# Nanobody mutations against thiamine phosphate synthase

Target, thiamine phosphate synthase from Bacillota: MCTCSNPKILVITSRKRFEGEADFLKQIEKIAAAKPFGIVLREKDLPVKEYSELARQVRDICRSADTSLIVHSHPAVARELGIPALHMPLDALGKMSSEERKEFEVLGASCHSVEDVLRAKAFGCDYVTAGHVYATDCKPGLPPRGADFLAEVCGPAAPMPVFALGGLTPARAPEVRRAGAAGFAMMSSAMDAENPEELFRKYSESDSFSEQGMI

Starting nanobody, numbered sequentially along its chain: EVQLVESGGGLVQPGGSLTLSCAASGSISDDSNVAWYRQAPGKKRELVAGIFFFGLLKYMDSVKGRFTISRDNAKNSVYLQMNSLRAEDTAVYYCAAGSPDRTGFFYNFKYWGQGTLVTVSS

Predicted complex (target, then binder):
């Protein structure tokens, strides 16, 4: 039985969508002020030293806004900066020892199948992303997995929350929640949003209005 | 303005059981994080069990299978059932609850109780 109250938003960063770091950080400030579930600093191409410097700046923004920051792929940076939340590619997570994984208060993983979800649970993950659910410009040529995929993975994931990823819109929020997802992960929508608070509200309003306002 | 009051602590022999209760004086949101922490003399306060976002349950390794956290939102209460108690479970136990606007770390709770002492001794 689903006991979800309100949809939750997980934001995945992409600095390369901006001409410079200053514009990226201004967008992070707007996103953090909108209080998503968390911001995943996923900047795969940055060398570790540059990633650490960026993560410190994003951390300070998130702290000022009382918003959660999740480090992606860099457990040493997370430790250095005192960030207790880590998101890893699943195979990389498996190469960490059990003791290393337990150092983090929140552990997340990227999943693409039921097998992935079961592995993430065995590693002690607190949430996963599952994608791609719908067609997205970010990975052209890859077929979307559909809402049936999401339903297929959410059952075995329970009680671990699943954030749906890929091609989401507010109009699709009711279908995503009916499939069992606890929330919504997004990258380009949040990075490109002039008003992230309004964007996040549309997800909440679509979900709540659709189910509660029809009575 | 939430006040948390713990009860149910006491002296118990190894292998025994206790139920800790935490009553909130004000309403706490159904999706707020709630947890039990403990602090033994000379040690840092540590998480024992929690109910986190989306109903996610977490337990410290040493209490898994022995302790159960639960909440009753209608009674505005949080519970910790402790079974198969051991000497190392001796500590002051604290109830904690967060708000929907909690800080950027999941374990940073806004409200704390005063604590209830649990002593496990033969």
């Amino acid at each position: 039985m689903c006991t979800c109250s309100n949809p939750k938003i997980l934001v995945i960063t992409s600095r390369k969508r901006f001409e410079g770091e200053a514009d990226f950080l201004k967008q992070i400030e707007k996103i953090a002020a909108a209080k998503p579930f968390g911001i995943v600093l996923r900047e795969k191409d940055l060398p570790v030293k540059e990633y650490s410097e960026l993560a410190r700046q994003v951390r300070d923004i998130c702290r000022s806004a009382d918003t959660s920051l999740i480090v992606h792929s860099h457990p040493a940076v997370a430790r250095e900066l005192g960030i207790p939340a880590l998101h890893m590619p699943l195979d990389a997570l498996g190469k960490m020892s059990s003791e290393e994984r337990k150092e983090f208060e929140v552990l997340g993983a990227s999943c693409h199948s039921v097998e992935d979800v079961l592995r993430a649970k065995a590693f002690g993950c607190d949430y996963v992303t599952a994608g791609h659910v719908y067609a997205t410009d970010c990975k052209p040529g890859l077929p979307p997995r559909g809402a049936d995929f999401l339903a297929e993975v959410c059952g075995p994931a329970a009680p671990m929350p699943v954030f749906a990823l890929g091609g989401l819109t507010p109009a699709r929020a009711p279908e995503v929640r009916r499939a069992g997802a606890a929330g919504f992960a997004m990258m380009s929508s949040a990075m490109d949003a002039e008003n992230p608070e309004e964007l996040f509200r549309k997800y909440s309003e679509s979900d709540s209005f659709s189910e509660q306002g029809m009575i | 303005e939430v006040q948390l009051v713990e009860s149910g602590g006491g002296l118990v022999q190894p292998g025994g059981s206790l139920t800790l209760s935490c009553a909130a004086s004000g309403s706490i949101s159904d999706d707020s994080n709630v947890a039990w922490y403990r602090q033994a003399p000379g040690k840092k306060r540590e998480l024992v069990a929690g109910i986190f976002f989306f109903g996610l349950l977490k337990y410290m390794d040493s209490v898994k299978g022995r302790f159960t956290i639960s909440r009753d939102n209608a009674k505005n209460s949080v519970y910790l059932q402790m079974n198969s108690l051991r000497a190392e479970d001796t500590a002051v136990y604290y109830c904690a609850a967060g708000s929907p606007d909690r800080t950027g770390f999941f374990y940073n709770f806004k409200y704390w109780g005063q604590g209830t002492l649990v002593t496990v001794s033969s």

Every structure and binding outcome here is a computed prediction, not a measurement.

## 1. Phe54Gly, Thr103Ser, Gly104Ser

Q: Is this mutant an upgrade over the starting nanobody, our incumbent?

A: No, it is a predicted downgrade and is dropped. Binder Phe54 in CDR2 nestles against target Lys8, Phe37, Pro161, Phe163 and Ala182. Losing its ring plausibly hurts, but the mutant cannot be placed reliably, and the two CDR3 changes cloud the cause.

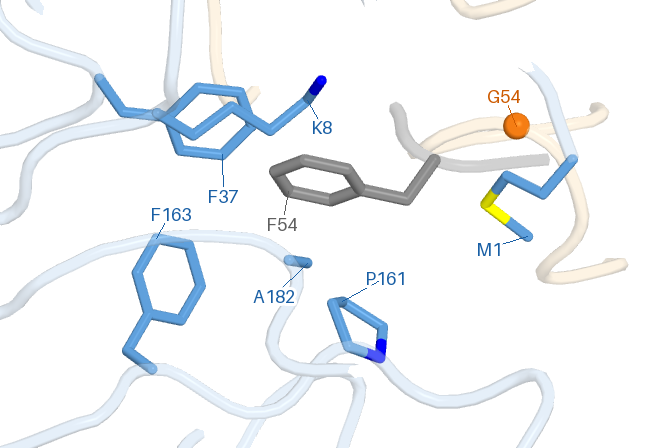
Phe54Gly near target Lys8, Phe37 and Phe163, with the old side chain gray, the new orange and target residues blue. These views use one predicted model apiece and draw its polar contacts as dashes; the text follows the consensus of the predictions, so the two can differ.

## 2. Phe52Met, Leu56Asn, Phe105Pro

Q: How is binding affected by these mutations?

A: Positively, in the prediction, and the mutant becomes the incumbent. Binder Leu56 rests on target Asp126, whereas Asn56 hydrogen-bonds to its backbone and touches target Pro161. Binder residue 105 trades target Ile83 and Pro84 for Asp66, residue 52 makes no lasting contact either way, and Asp31 loses its bond to target Ser5. No single mutation can take the credit.

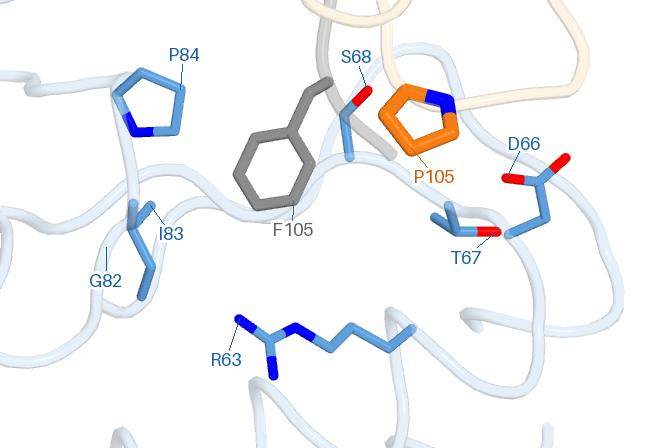
Phe105Pro beside target Asp66, Ile83 and Pro84.

## 3. Gly104Ser

Q: A colleague expects Gly104Ser to bind more poorly than the incumbent. Do the predictions agree?

A: No, it is predicted to bind far more strongly and becomes the incumbent. The CDR3 glycine only grazes target Asp66 and Ser68. Serine hydrogen-bonds to the backbones of target Phe37 and Ser68 and to the Ser68 side chain, and leans on Phe37. Its small hydroxyl seems well suited to these polar groups. The nanobody also shifts, bringing its framework Tyr37 and Leu47 against target Glu105.

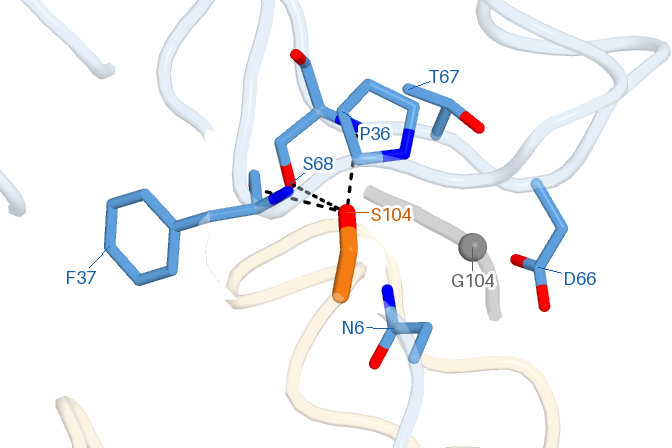
Gly104Ser near target Phe37 and Ser68, with the old binder laid onto the new pose.

## 4. Phe53Trp, Phe54Gly, Asp101Gly

Q: Is this combination an upgrade over the new incumbent?

A: No, it is a large predicted downgrade. Binder Phe53 lies against target Phe37, Val106 and Asp126. Enlarging it while removing the neighboring ring may spoil CDR2's fit, though no dependable structure confirms this or separates out Asp101Gly.

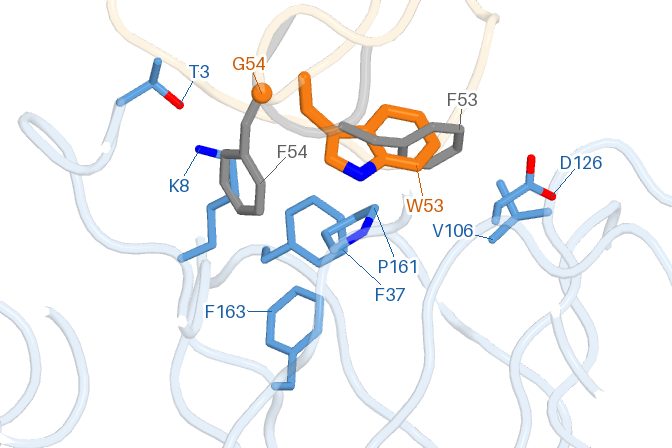
Phe53Trp and Phe54Gly among target Phe37, Val106 and Phe163.

## 5. Phe53Leu, Ser99Thr, Asp101Lys

Q: How do these changes affect binding?

A: Very negatively, by prediction. The binder loses a ring beside target Phe37, adds a branch where it bonds to target Asp66, and reverses a charge near target Asn6. Any of these could matter, and the mutant's placement is uncertain.

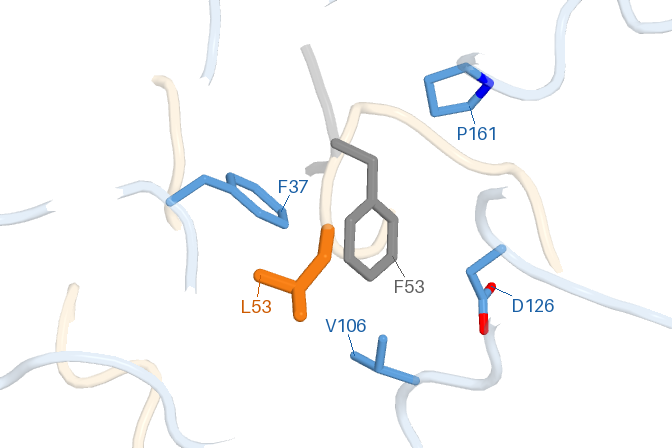
Phe53Leu beside target Phe37, Val106 and Asp126.

## 6. Asn56Phe, Pro105Phe, Lys110Asp

Q: Does this mutant bind more poorly than the incumbent, as a colleague thinks?

A: Yes, modeled binding is much poorer. Binder Asn56 now hydrogen-bonds to the backbone of target Pro159, which a phenylalanine side chain cannot do. Removing proline may loosen CDR3, and binder Asp110 could repel target Asp66. Without a trustworthy pose, these remain guesses.

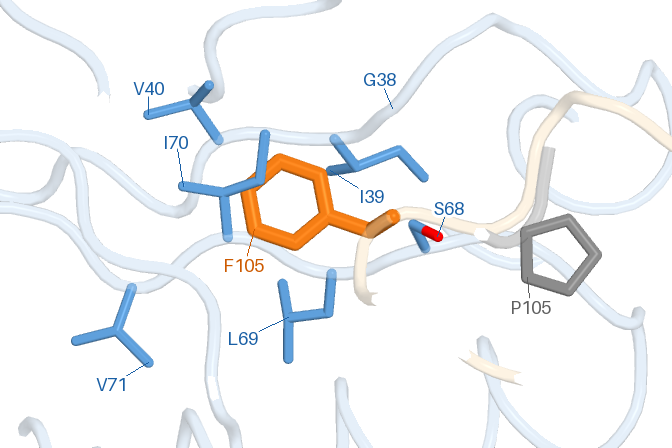
Pro105Phe near target Ser68, Leu69 and Ile70, with the mutant laid onto the earlier pose.

## 7. Phe54Gly

Q: Is Phe54Gly alone an upgrade?

A: No, it is a steep computed downgrade, with no settled binding position. Glycine has no side chain to cover the largely nonpolar patch around target Phe37, Pro161, Phe163 and Ala182. This isolated change suggests that the ring is an anchor.

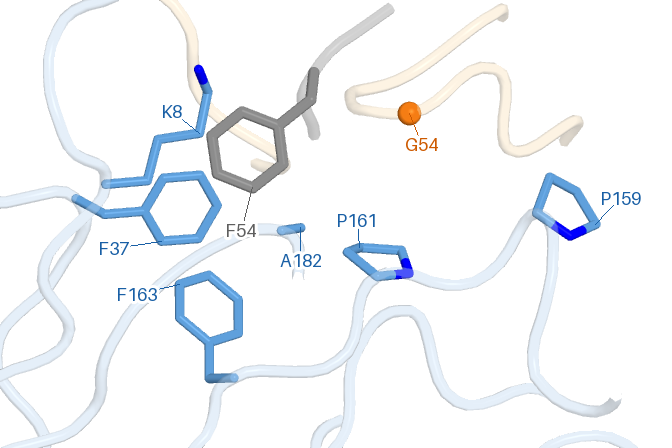
Phe54Gly facing target Phe37, Pro161, Phe163 and Ala182.

## 8. Ser99Gly

Q: What does Ser99Gly do to binding?

A: It sharply weakens predicted binding. The binder's hydrogen bond to target Asp66 vanishes, and its Tyr37 and Leu47 lose their packing against target Glu105. A hydroxyl partners a carboxylate well, and this one probably helps hold CDR3 in place.

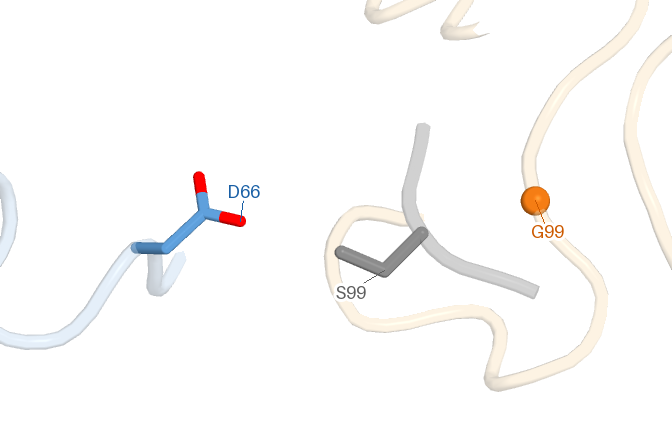
Ser99Gly beside target Asp66.

## 9. Phe54Gly, Thr103Ser, Pro105Phe

Q: A colleague ranks this mutant below the incumbent. Does that hold?

A: Yes, its predicted binding is far weaker. In a shifted pose, binder Gly54 merely brushes target Pro159 and Pro161, and Phe105 loses proline's contact with target Asp66. Binder residue 103 stays marginal. Since Phe54Gly is so damaging alone, it could account for the result.

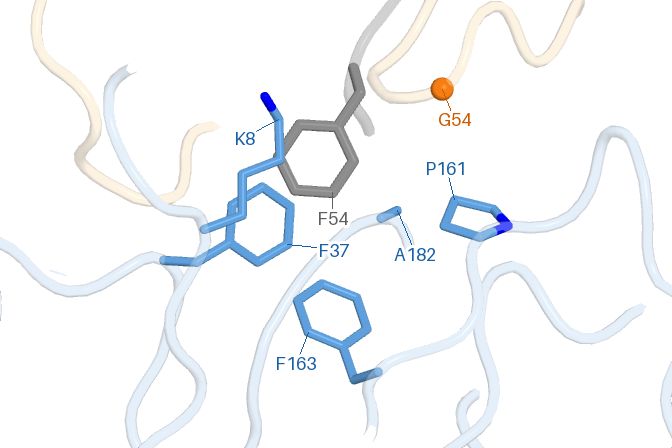
Phe54Gly near target Lys8, Phe37 and Pro161.

## 10. Phe54Gly, Asn56Phe, Asp101Gly

Q: Do these mutations upgrade the incumbent?

A: No, they are a major predicted downgrade. The nanobody repositions, and its Phe56 lies against target Asp126, Pro159, Met160 and Pro161 without asparagine's hydrogen bond. Neither new glycine keeps a steady contact. A ring at 56 apparently cannot make up for these losses.

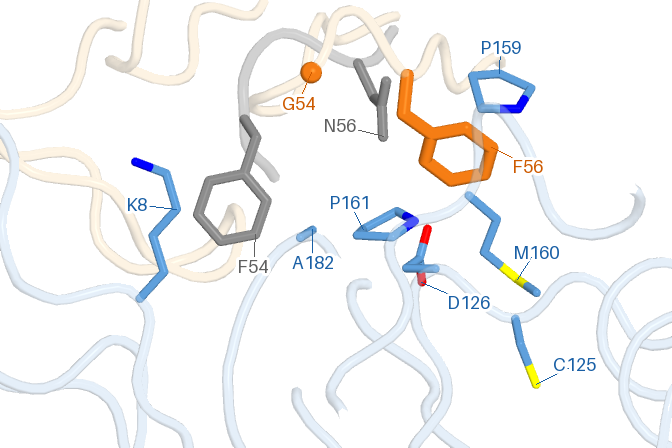
Asn56Phe and Phe54Gly near target Asp126, Pro159, Met160 and Pro161.

## 11. Phe53Asp, Arg102Leu, Ser104Phe

Q: How does binding respond to this set?

A: It is predicted to fall steeply, and no convincing complex emerges. Leucine cannot keep binder Arg102's salt bridge to target Asp66, phenylalanine lacks binder Ser104's hydroxyl, and binder Asp53 would put a like charge near target Asp126. Each is a plausible cause, but none is isolated.

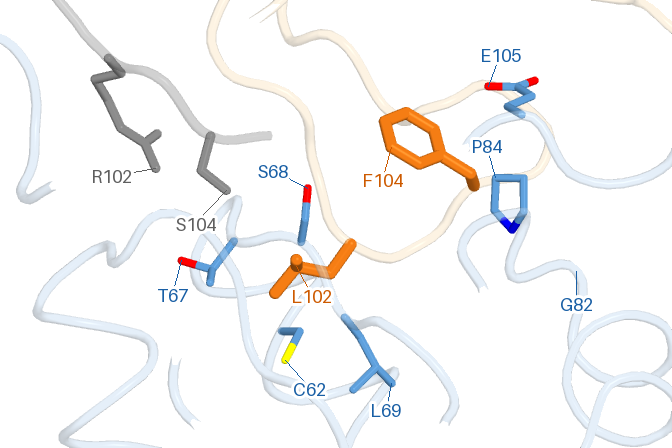
Arg102Leu and Ser104Phe near target Thr67, Ser68 and Leu69, with the mutant laid onto the earlier pose.

## 12. Asn56Tyr

Q: Is Asn56Tyr a poorer binder than the incumbent, as a colleague suspects?

A: Yes, far poorer in the prediction. Tyrosine exchanges the backbone bond to target Pro159 for one to Cys125 and spreads over Asp126, Pro159, Met160 and Pro161. Elsewhere, binder Leu47 and Lys58 lose packing with target Glu105, as does binder Phe53 with target Val106. The extra bulk seems to gain local contact at the expense of the wider fit.

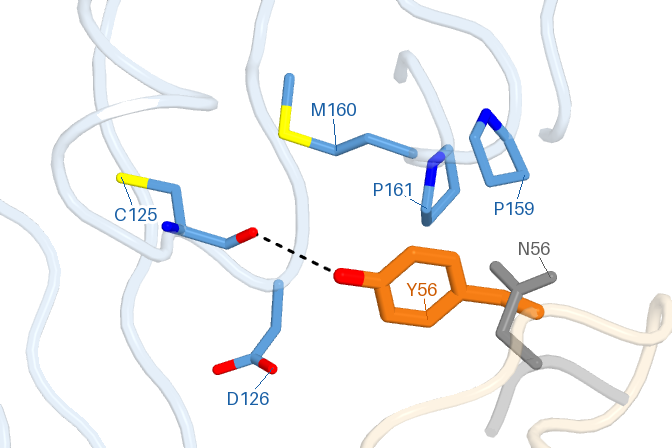
Asn56Tyr among target Cys125, Asp126 and Pro159.

## 13. Ser99Arg, Asp101Ser, Thr103His

Q: Is this CDR3 mutant an upgrade?

A: No, computed binding is much worse. Arginine could in principle pair with target Asp66, but may be too long to stand in for binder Ser99. The other two positions hardly touch the target in the incumbent, and an unresolved pose leaves the cause open.

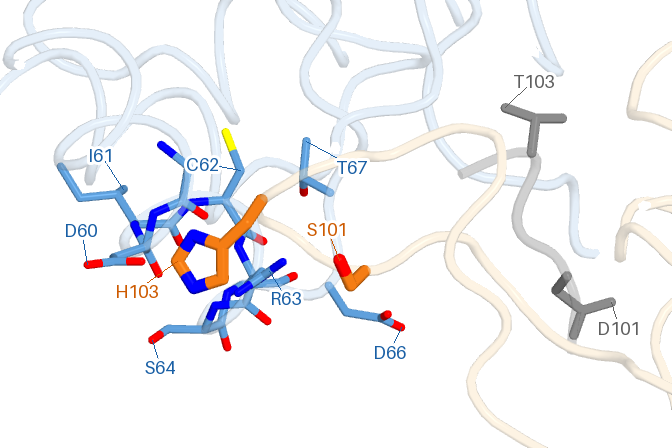
Thr103His and Asp101Ser near target Arg63 and Asp66, with the mutant laid onto the earlier pose.

## 14. Asp101Asn

Q: How is binding affected by Asp101Asn?

A: Very negatively, as modeled. Aspartate only skims target Asn6, while asparagine touches target Thr3, so local contacts do not explain the drop. Binder Tyr37 and Leu47 let go of target Glu105, hinting that the charge supports the fit indirectly.

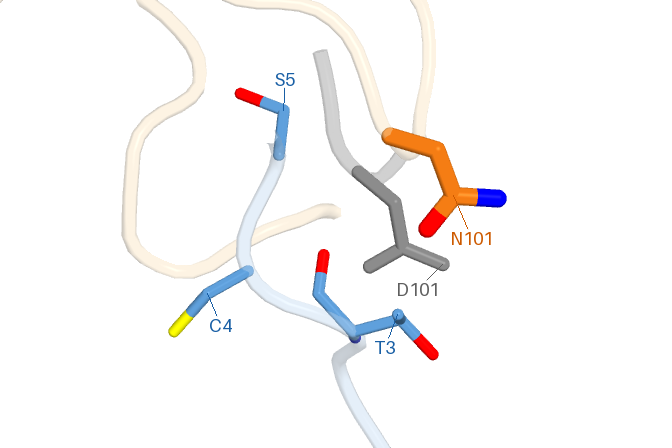
Asp101Asn beside target Thr3, Cys4 and Ser5.

## 15. Tyr107Arg

Q: A colleague thinks Tyr107Arg weakens binding. Is that so?

A: Yes, the predicted loss is large, and the mutant has no reliable placement. Binder Tyr107 lies across target Ser68, Leu69, Pro84 and Ala85 and hydrogen-bonds to the Leu69 backbone. Flexible, charged arginine probably suits this uncharged surface less well than a flat ring.

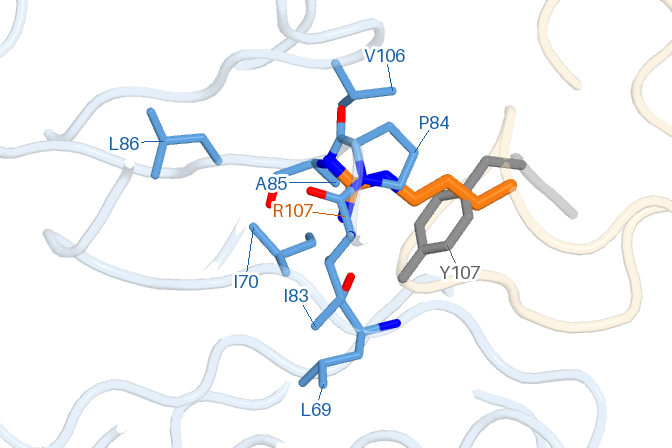
Tyr107Arg near target Leu69, Pro84 and Ala85, with the mutant laid onto the earlier pose.

## 16. Asn56Ile, Arg102Gln, Phe106Ser

Q: Is this mutant a step up from the incumbent?

A: No, it is a big predicted step down. The pose moves, and binder Ile56 lacks the bond to target Pro159, while binder Gln102 gives up the salt bridge to target Asp66. Binder Ser106 loses the ring's hold on target Phe37, Ser68, Ile70 and Val106. Both polar and nonpolar losses may contribute.

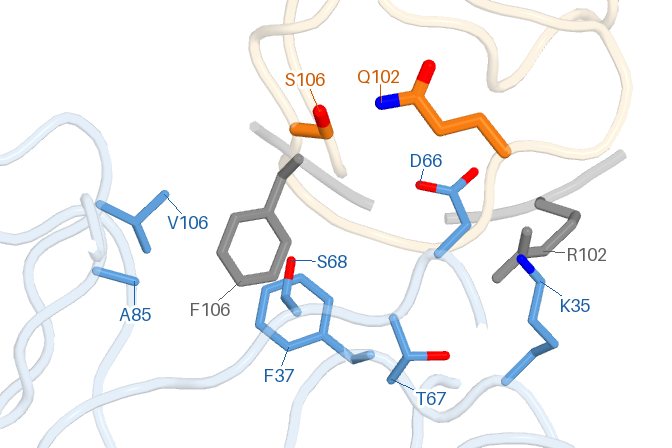
Phe106Ser and Arg102Gln near target Phe37, Asp66 and Val106.

## 17. Phe106Leu, Asn108Tyr, Lys110Ile

Q: What effect do these mutations have on binding?

A: A strongly negative one is predicted, so the incumbent stays. Leucine may cover target Phe37, Ile70 and Val106 less fully than binder Phe106 does. Binder residues 108 and 110 only skirt target Arg63 and Asp66, but with the mutant's pose in doubt, neither can be cleared.

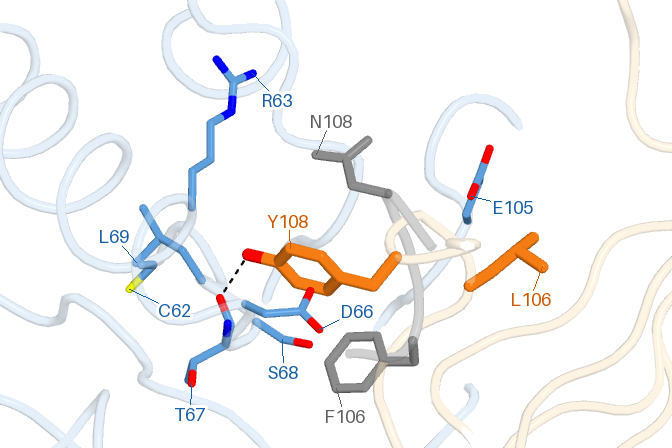
Phe106Leu and Asn108Tyr near target Arg63, Asp66 and Ser68.

## The best design

Mutant 3 is the best overall, carrying Phe52Met, Leu56Asn, Gly104Ser and Phe105Pro. It is predicted to bind far better than the starting nanobody, and its modeled interface is a confident one.

Final sequence: EVQLVESGGGLVQPGGSLTLSCAASGSISDDSNVAWYRQAPGKKRELVAGIMFFGNLKYMDSVKGRFTISRDNAKNSVYLQMNSLRAEDTAVYYCAAGSPDRTSPFYNFKYWGQGTLVTVSS

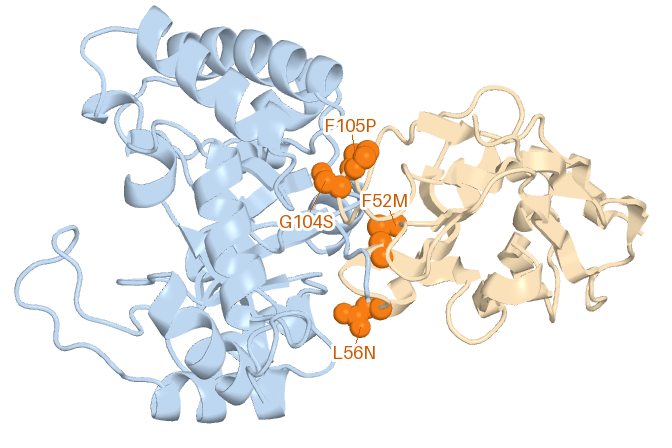
The final complex, with the target pale blue, the binder pale orange and side chains that differ from the start as orange spheres.

## What this target wants

The predictions favor aromatic binder residues on the target's nonpolar patches: Phe53, Phe54 and Phe106 around target Phe37, and Tyr107 against target Leu69 and Pro84. Single mutations support Phe54 and Tyr107, while the evidence for the other two comes from contacts and combined changes.

They also favor compact hydrogen-bonding side chains: binder Ser104 at target Phe37 and Ser68, binder Ser99 at target Asp66, and binder Asn56 at the backbone of target Pro159. Binder Arg102, Lys58 and Asp61 form modeled salt bridges with target Asp66, Asp126 and Lys102, respectively, though none is tested alone.

The changes they disfavor are glycine at binder position 54 or 99, a bulky ring at 56, arginine at 107, and even the conservative Asp101Asn. Framework packing against target Glu105 appears with the large predicted gain and erodes in several losses, so a new local contact is best judged by what it costs elsewhere.